Q: The target is COX assembly mitochondrial protein from Blastocladiales: MKTLTRRDEEEVLKAVRKEALLKCDDLVKAYTECCAGRWVSVAWKCRTQLRAMNECLHPHTSEAVMDAKRQEILARKTATSASEPQSSQQ

The starting antibody Fv, numbered sequentially along each chain, is: VH: QVQLVESGPALVKPTQTLTLTCSFSGFSVTALGEMISWIRQPPGKALEWLALIFLFGAKFYSSSLKTRLTISKDTSKSQVVLTMTNMDPVDTATYYCARIKLSTDGPGLGFDLWGRGTLVTVSS VL: QPVLTQPPSASGTPGQRVTISCSGSSSNVRFIFWSWYQQVPGTAPKLLIYGDNNRASGVPDRFSGSKSATSASLAISGLQSEDEADYYCAAFDESRDDSLVFGGGTKLTVL

Backbone model:
């Protein structure tokens, strides 16, 4: 039975992060625009934006979402491996 | 679980360039509000902030040292790198990397996670 | 350029309450987001207090922080022998984003 490699786990993380950032794009932009040119003052001037961004990102980066992506990638690998002698030579 | 590990220790000669690497692990997929900072402590002396980088890429430097410092990140390796030029014996110190995490529960900044530190000795 | 001044040493006996002060060098610099760190010699600093009076995770409630206009205090009640360490305050100059300042440190001795 196939399992996820370290490289596969990195792919899962990258894909989940990409999708979450896209779904929360307006809030991510609000946070990063608030942070532009600040470092200490982010703690009081950007706290609301940070909270809003994290609340949006949290459900899209949950363990359930990570697991669903793991299963997607595992299924793709299993299907590709099982059909590779047939599909890649076709 | 969450860890920071500095490279080194190091022995450098005066005028040489120091390069330190902070390897981090266990951070959240959404760690945009987190920062990695370098802080040093000469033997028997106080802590001194050097630089920080947001994990999304913005960088900040101590004004007294900024002409000598470069901080960067390599997200593929989960590393933050500090480069300090023109080292002098007065730069002999333990160098720490530390995380600053912004609290969503209230205002505040604190270095809530520290590496063990790495000794940098500058001697002729 | 701003400086945070701490007494170089402090002492107490087990069970007592000890306070460690931290003062800004200039009354026209507004320091914000006071934090406190404990450092056992030979080890990395450990965050005790951030955001003026919030305890970091795992820090006993006998440690507390407070502030006034230009200064901050760390209080340790029920002093224990393992509290013997160096203590550093830190704060930020509100007007500048490059002035994170640490105090000079206070060596706490438990008698």
């Amino acid at each position: 039975m196939k399992t996820l490699t370290r490289r596969d786990e990195e792919e899962v993380l990258k894909a989940v992060r990409k999708e979450a950032l896209l779904k929360c794009d307006d809030l991510v932009k609000a946070y990063t625009e608030c942070c532009a040119g600040r470092w200490v003052s982010v703690a009081w001037k950007c706290r609301t934006q940070l909270r809003a961004m994290n609340e949006c990102l949290h459900p899209h980066t949950s363990e359930a979402v990570m697991d669903a992506k793991r299963q997607e990638i595992l299924a793709r690998k299993t299907a590709t491996s099982a059909s590779e002698p047939q599909s890649s030579q076709q | 679980q969450v860890q920071l590990v500095e490279s080194g220790p190091a022995l450098v000669k005066p005028t040489q360039t120091l390069t330190l690497t902070c390897s981090f692990s266990g951070f959240s997929v959404t760690a945009l509000g987190e920062m990695i900072s370098w802080i040093r402590q000469p033997p028997g002396k106080a802590l001194e902030w050097l630089a920080l980088i947001f994990l999304f890429g913005a960088k900040f430097y101590s004004s007294s040292l900024k002409t000598r410092l470069t901080i960067s990140k390599d997200t593929s390796k989960s590393q933050v790198v500090l480069t300090m030029t023109n080292m002098d014996p007065v730069d002999t110190a333990t160098y720490y990397c530390a995380r600053i995490k912004l609290s969503t529960d209230g205002p505040g900044l604190g270095f809530d996670l520290w590496g063990r530190g790495t000794l940098v000795t500058v001697s002729s | 350029q701003p400086v945070l001044t701490q007494p170089p040493s402090a002492s107490g006996t087990p069970g007592q309450r000890v306070t460690i002060s931290c003062s800004g060098s200039s009354s026209n610099v507004r320091f914000i987001f006071w934090s406190w760190y404990q450092q056992v010699p030979g080890t990395a600093p450990k965050l005790l207090i951030y955001g003026d009076n919030n305890r970091a995770s795992g820090v006993p409630d006998r440690f507390s922080g407070s502030k006034s206009a230009t200064s901050a205090s760390l209080a340790i009640s029920g002093l224990q022998s393992e509290d013997e360490a160096d203590y550093y305050c830190a704060a930020f100059d509100e007007s500048r984003d490059d002035s994170l300042v640490f105090g000079g440190g206070t060596k706490l001795t438990v008698l």

A: All structures here, and all verdicts on stronger, weaker or unchanged binding, are computed rather than measured.

Q: What does light D93V do?

A: Predicted binding stays level, so the start remains the incumbent, the best design so far. Neither version has a reliable placement on the target, leaving no contacts to interpret.

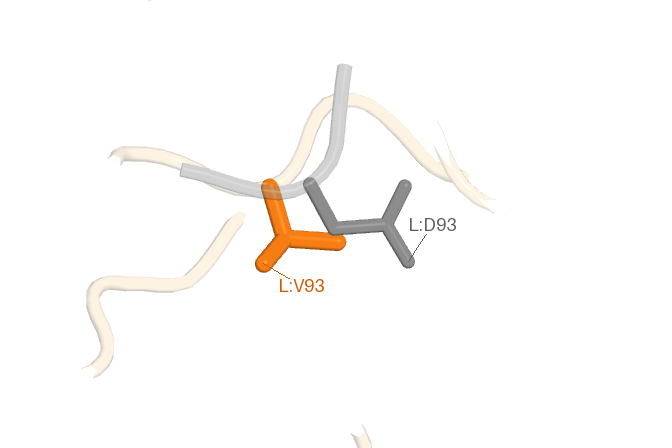
Light D93V, with the old binder overlaid on the new pose, shows the old side chain gray and the new orange, while target residues, blue elsewhere, are too distant to draw. The close-ups each come from a single predicted structure, whose polar contacts are dashed; the discussion ignores those that don't recur across predictions.

Q: What about heavy G106Y and P107W with light D97L?

A: The mutant scores about the same and is set aside. Adding aromatic and hydrophobic surface to CDR-H3 and CDR-L3 leaves the pose uncertain.

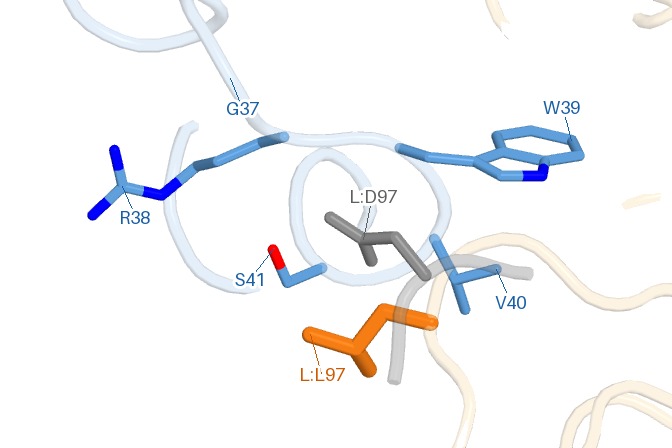
Light D97L is shown with target G37 through S41.

Q: And heavy G33F and L109W with light I32F?

A: Again, predicted binding holds steady and the incumbent stays. Larger rings in CDR-H1, CDR-H3 and CDR-L1 yield no dependable pose.

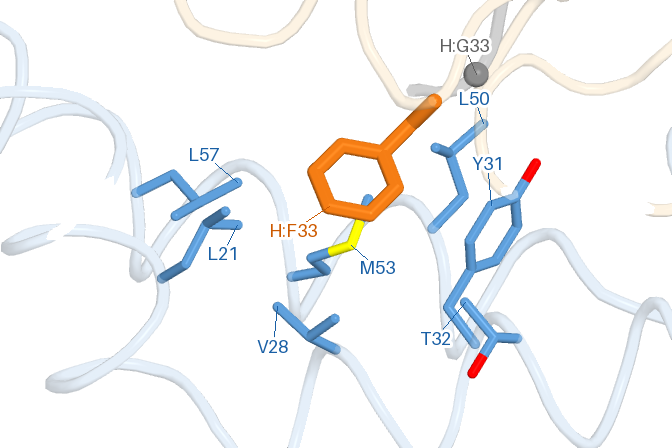
Heavy G33F is shown with target L21, Y31, M53 and L57.

Q: Suppose light I32F comes with heavy G33Y and G106D?

A: That scores level with the incumbent and is not kept. A pose does emerge, with heavy Y33 against hydrophobic target L21, M53 and L57, while heavy D106 and light F32 find no lasting partner. These contacts don't explain the lack of gain.

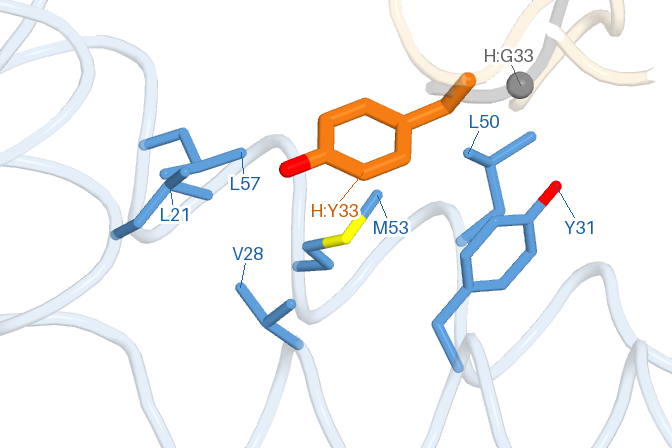
Heavy G33Y is shown with target L21, M53 and L57.

Q: How does heavy F54H fare with light F33L and D97S?

A: No shift in binding is predicted. Replacing two phenylalanines and an acid leaves the placement unresolved, and the start stays.

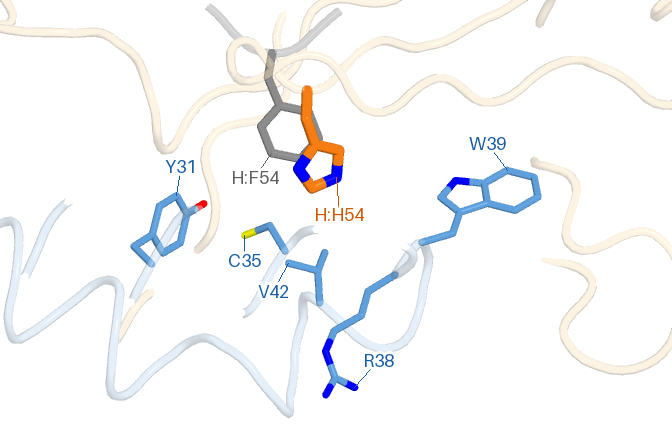
Heavy F54H is shown with target C35, W39 and V42.

Q: And heavy L52R alone?

A: It roughly ties with the incumbent and is dropped. A positive charge here in CDR-H2 brings no trustworthy pose.

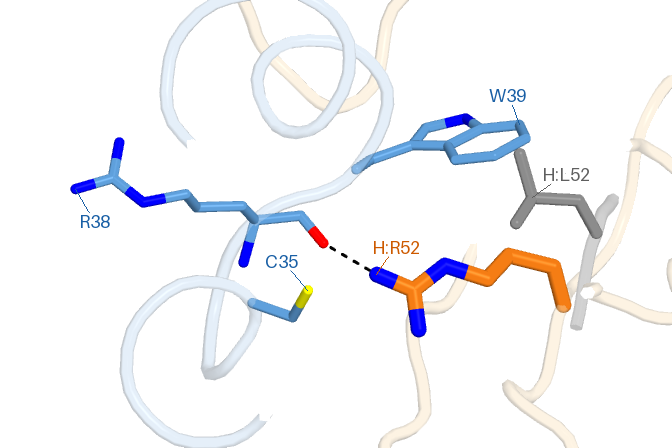
Heavy L52R is shown with target C35, R38 and W39.

Q: What comes of heavy T30V, F60W and T104S?

A: Together they are predicted to boost binding, giving a new incumbent with a defined pose. Heavy V30 in CDR-H1 nestles against target R17, L21, L57 and T61, where a methyl plausibly suits the leucines better than a hydroxyl. Heavy W60 in CDR-H2 lies along target loop residues G37, R38 and W39 and hydrogen-bonds to that arginine's backbone, which phenylalanine's ring cannot do. Heavy S104 in CDR-H3 meets target R51, bonding through its own backbone.

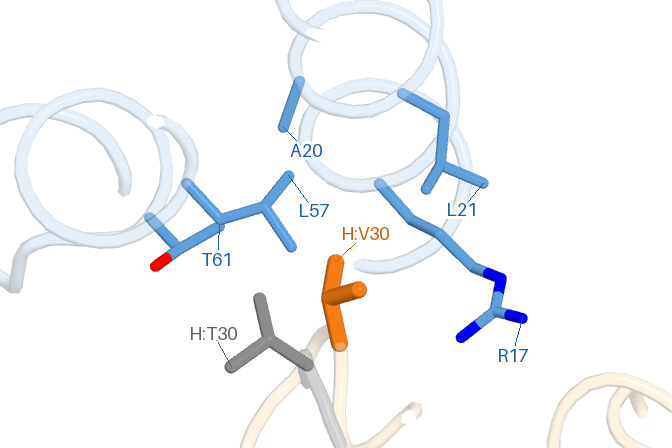
Heavy T30V is shown with target R17, L21, L57 and T61.

Q: What about heavy F54N and S103R with light F33W?

A: The mutant scores far below the incumbent, and its pose becomes uncertain. In the incumbent, heavy F54 rests against target W39 and V42, light F33 against target V40, A43 and W44, and heavy S103 grazes target R47. Lost hydrophobic contact, crowding by tryptophan or repulsion between arginines could each contribute.

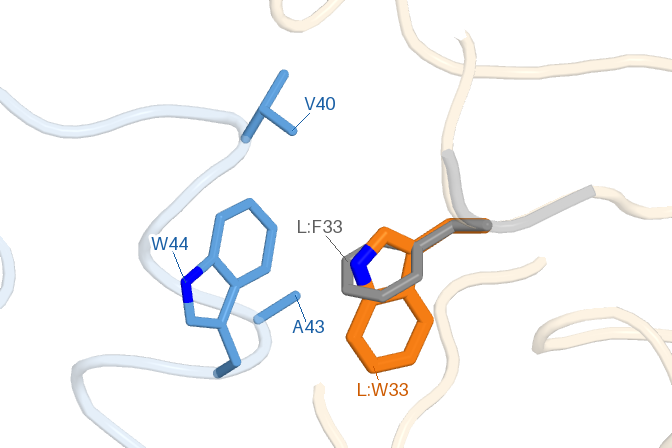
Light F33W is shown with target V40, A43 and W44.

Q: And heavy W60E with D105Y?

A: This pair is predicted to diminish binding sharply, with no reliable pose left. It removes both the ring covering target G37 to W39 and the salt bridge from heavy D105 to target R51. Either loss may matter.

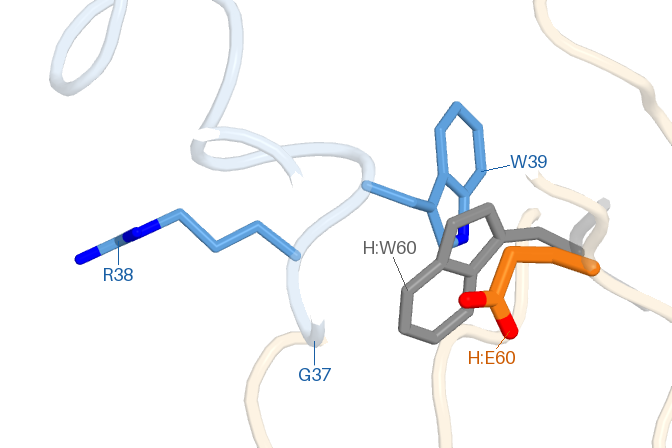
Heavy W60E is shown with target G37, R38 and W39.

Q: How about heavy L32A with light F33E and D97E?

A: It scores below the incumbent and cannot be placed with confidence. Alanine probably falls short of target V28 and M53, which heavy L32 reaches, and light E33 brings charge to a hydrophobic patch. Light D97 hydrogen-bonds to the backbone of target W39, V40 and S41, an arrangement a longer acid might upset.

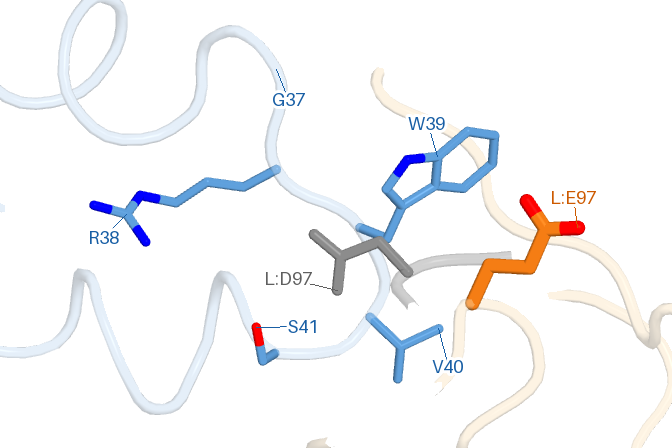
Light D97E is shown with target G37 through S41.

Q: What if heavy V30T and W60F restore those starting residues?

A: Reverting is predicted to diminish binding, and the clear pose disappears. Heavy T104S alone therefore cannot reproduce the earlier gain. Heavy V30 by the target's leucines, heavy W60 on its loop, or both, appear to contribute.

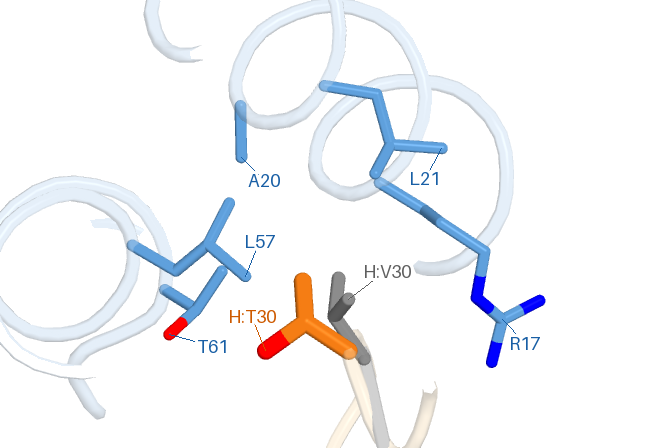
Heavy V30T is shown with target R17, L21, L57 and T61.

Q: And heavy F56I and L109Q with light F92L?

A: The result falls below the incumbent, with an unsettled pose. Beforehand, heavy F56 covers target Y31, T32 and C35, heavy L109 meets target V40 and A43, and light F92 adjoins target W39 and V40. Smaller or more polar replacements probably fit these surfaces less well.

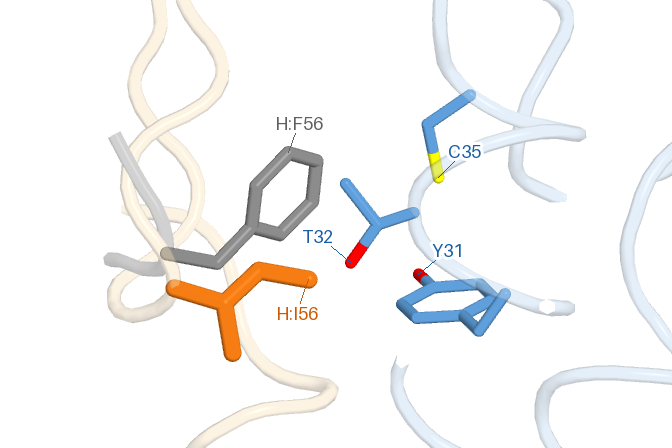
Heavy F56I is shown with target Y31, T32 and C35.

Q: What does heavy A58Q do?

A: It is predicted to boost binding and is carried forward. Alanine makes no consistent contact, whereas glutamine reaches from CDR-H2 to hydrogen-bond with the backbone of target C35, G37 and R38. This lone change earns the credit, probably because its amide satisfies exposed backbone groups where a helix gives way to a loop.

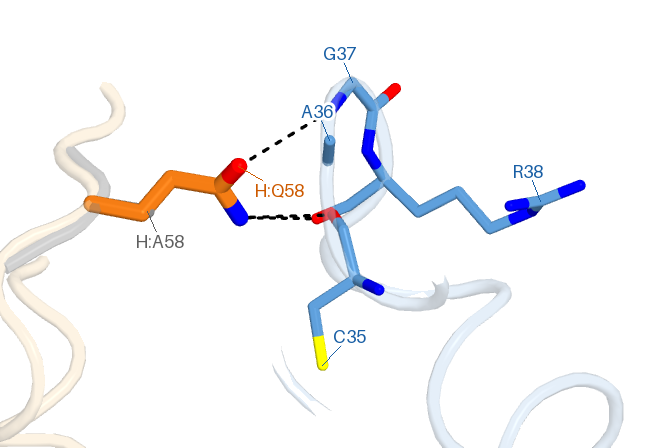
Heavy A58Q is shown with target C35 through R38.

Q: What about heavy F54L with light F33Y and F92G?

A: This mutant scores below the incumbent, though it retains a pose. Heavy L54 loses target W39 and V42 and only brushes target C35. Light Y33 keeps target A43 and W44 but loses target V40, which light G92 scarcely reaches, having lost target W39.

Elsewhere, heavy F56 trades target C35 for target L21, V28 and M53, heavy L32 leaves target V28, and heavy Q58 loses its bond to target C35. Thinner coverage of target W39 and V40 may be the cost.

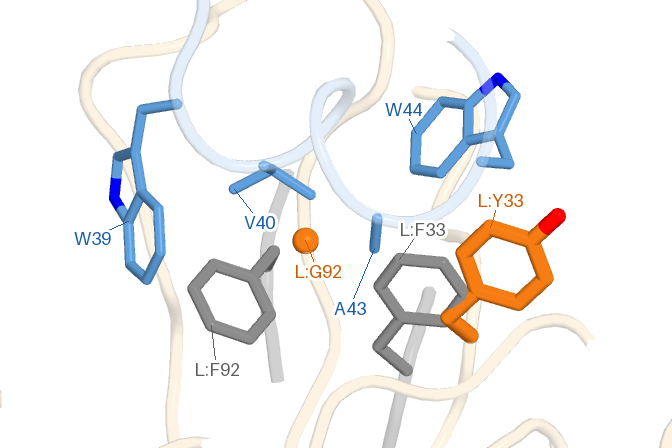
Light F33Y and F92G are shown with target W39, V40, A43 and W44.

Q: And heavy V29N, Q58W and W60M?

A: Predicted binding is greatly diminished, and no dependable pose remains. Heavy V29 ordinarily sits among target L13, R17 and M66, largely greasy surroundings that may disfavor asparagine. The other changes replace the side chains bonding to the target backbone around R38. Their shares cannot be separated.

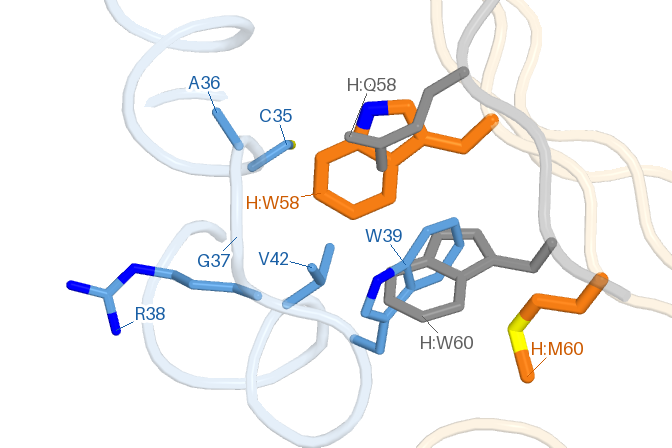
Heavy Q58W and W60M are shown with target C35 through W39 and V42.

Q: How do heavy W60H, S104E and G106E fare?

A: They score above the incumbent, and all are kept. Heavy H60 preserves the bond to target R38's backbone and the contact with target W39. Heavy E104 extends beyond serine's reach to target L50 and N54, hydrogen-bonding to the latter, while its backbone bonds to target R47 as well as R51. Heavy E106, like glycine, merely skims target R47.

Heavy L32 gains a backbone bond to target Y31, while heavy Q58, T75 and L102 lose contacts with target G37, R17 and A43, respectively. Acids near the target's arginines plausibly help, but no change is isolated.

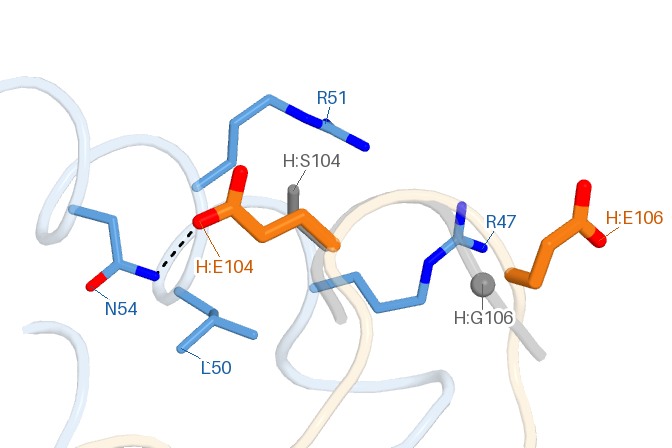
Heavy S104E and G106E are shown with target R47, L50, R51 and N54.

Q: What about light D93V now, paired with light L100A?

A: The pair is predicted to boost binding and joins the incumbent. Neither old residue has a steady contact, and light V93 and A100 only graze target V40 and W39, respectively. Nearby, light E94 gains contact with target W44, light D98 bonds to target W39's backbone, and heavy L102 regains target A43, while light D97 loses a bond to target S41. The benefit may be indirect, through CDR-L3 settling differently. Light D93V was neutral in a different background, so that result cannot assign the credit.

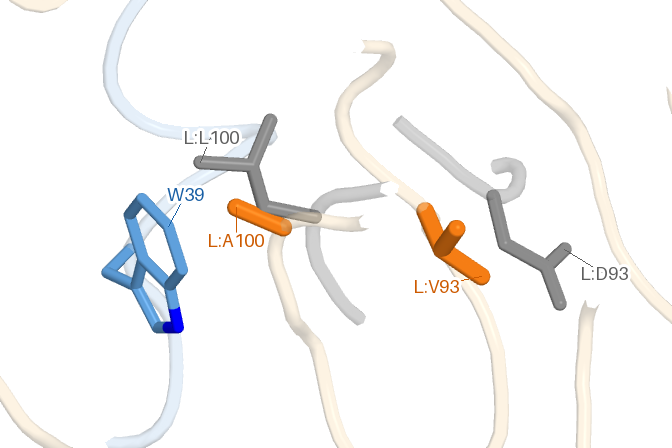
Light L100A and D93V are shown with target W39.

Q: And heavy D105Q?

A: Predicted binding is essentially unchanged, so the incumbent stays. Both residues bond to target R47 through their own backbone, and the earlier salt bridge to target R51 is already absent. The charge seems dispensable in this setting.

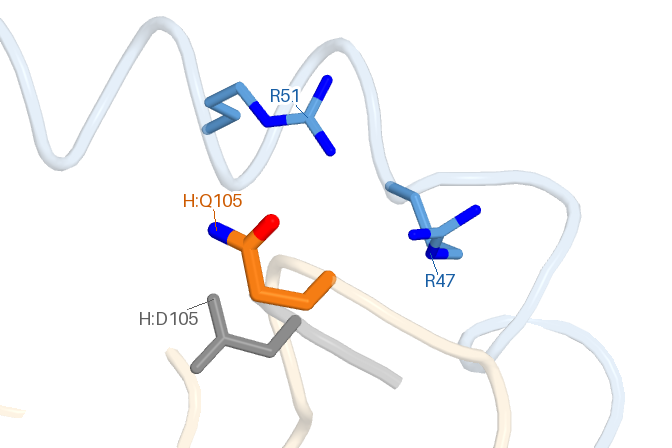
Heavy D105Q is shown with target R47 and R51.

Q: Which design is best overall?

A: It carries heavy T30V, A58Q, F60H, T104E and G106E with light D93V and L100A. It scores far above the start, with moderate confidence in its predicted interface. Its sequence is: VH: QVQLVESGPALVKPTQTLTLTCSFSGFSVVALGEMISWIRQPPGKALEWLALIFLFGQKHYSSSLKTRLTISKDTSKSQVVLTMTNMDPVDTATYYCARIKLSEDEPGLGFDLWGRGTLVTVSS VL: QPVLTQPPSASGTPGQRVTISCSGSSSNVRFIFWSWYQQVPGTAPKLLIYGDNNRASGVPDRFSGSKSATSASLAISGLQSEDEADYYCAAFVESRDDSAVFGGGTKLTVL

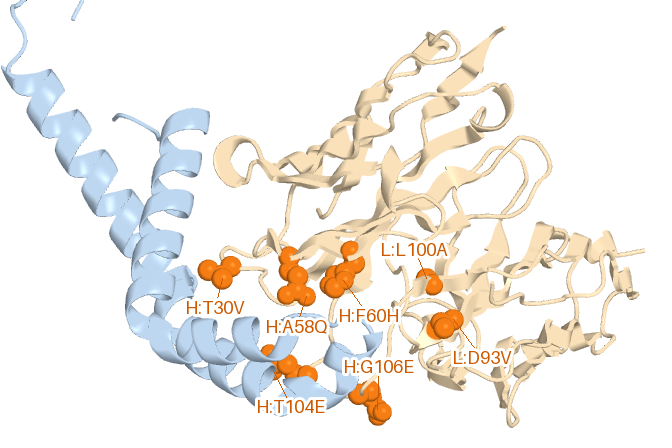
The final complex shows the target pale blue, the binder pale orange and side chains differing from the start as orange spheres.

Q: What does this target want from a binder?

A: The predictions favor hydrophobic cover from target W39 to W44, supplied by aromatic heavy F54, light F33 and light F92, alongside heavy L102 and L109. On the other helical surfaces, they favor nonpolar heavy V29, V30, L32 and F56.

They also favor hydrogen bonds to the target backbone around R38, from glutamine at heavy 58 and a ring with an NH, histidine or tryptophan, at heavy 60. Glutamate at heavy 104 appears to suit target R51 and N54, and small nonpolar residues at light 93 and 100 accompany better predicted binding.

They disfavor shrinking the hydrophobic contacts, making them polar, or removing those hydrogen-bond donors, although these warnings all come from combined changes.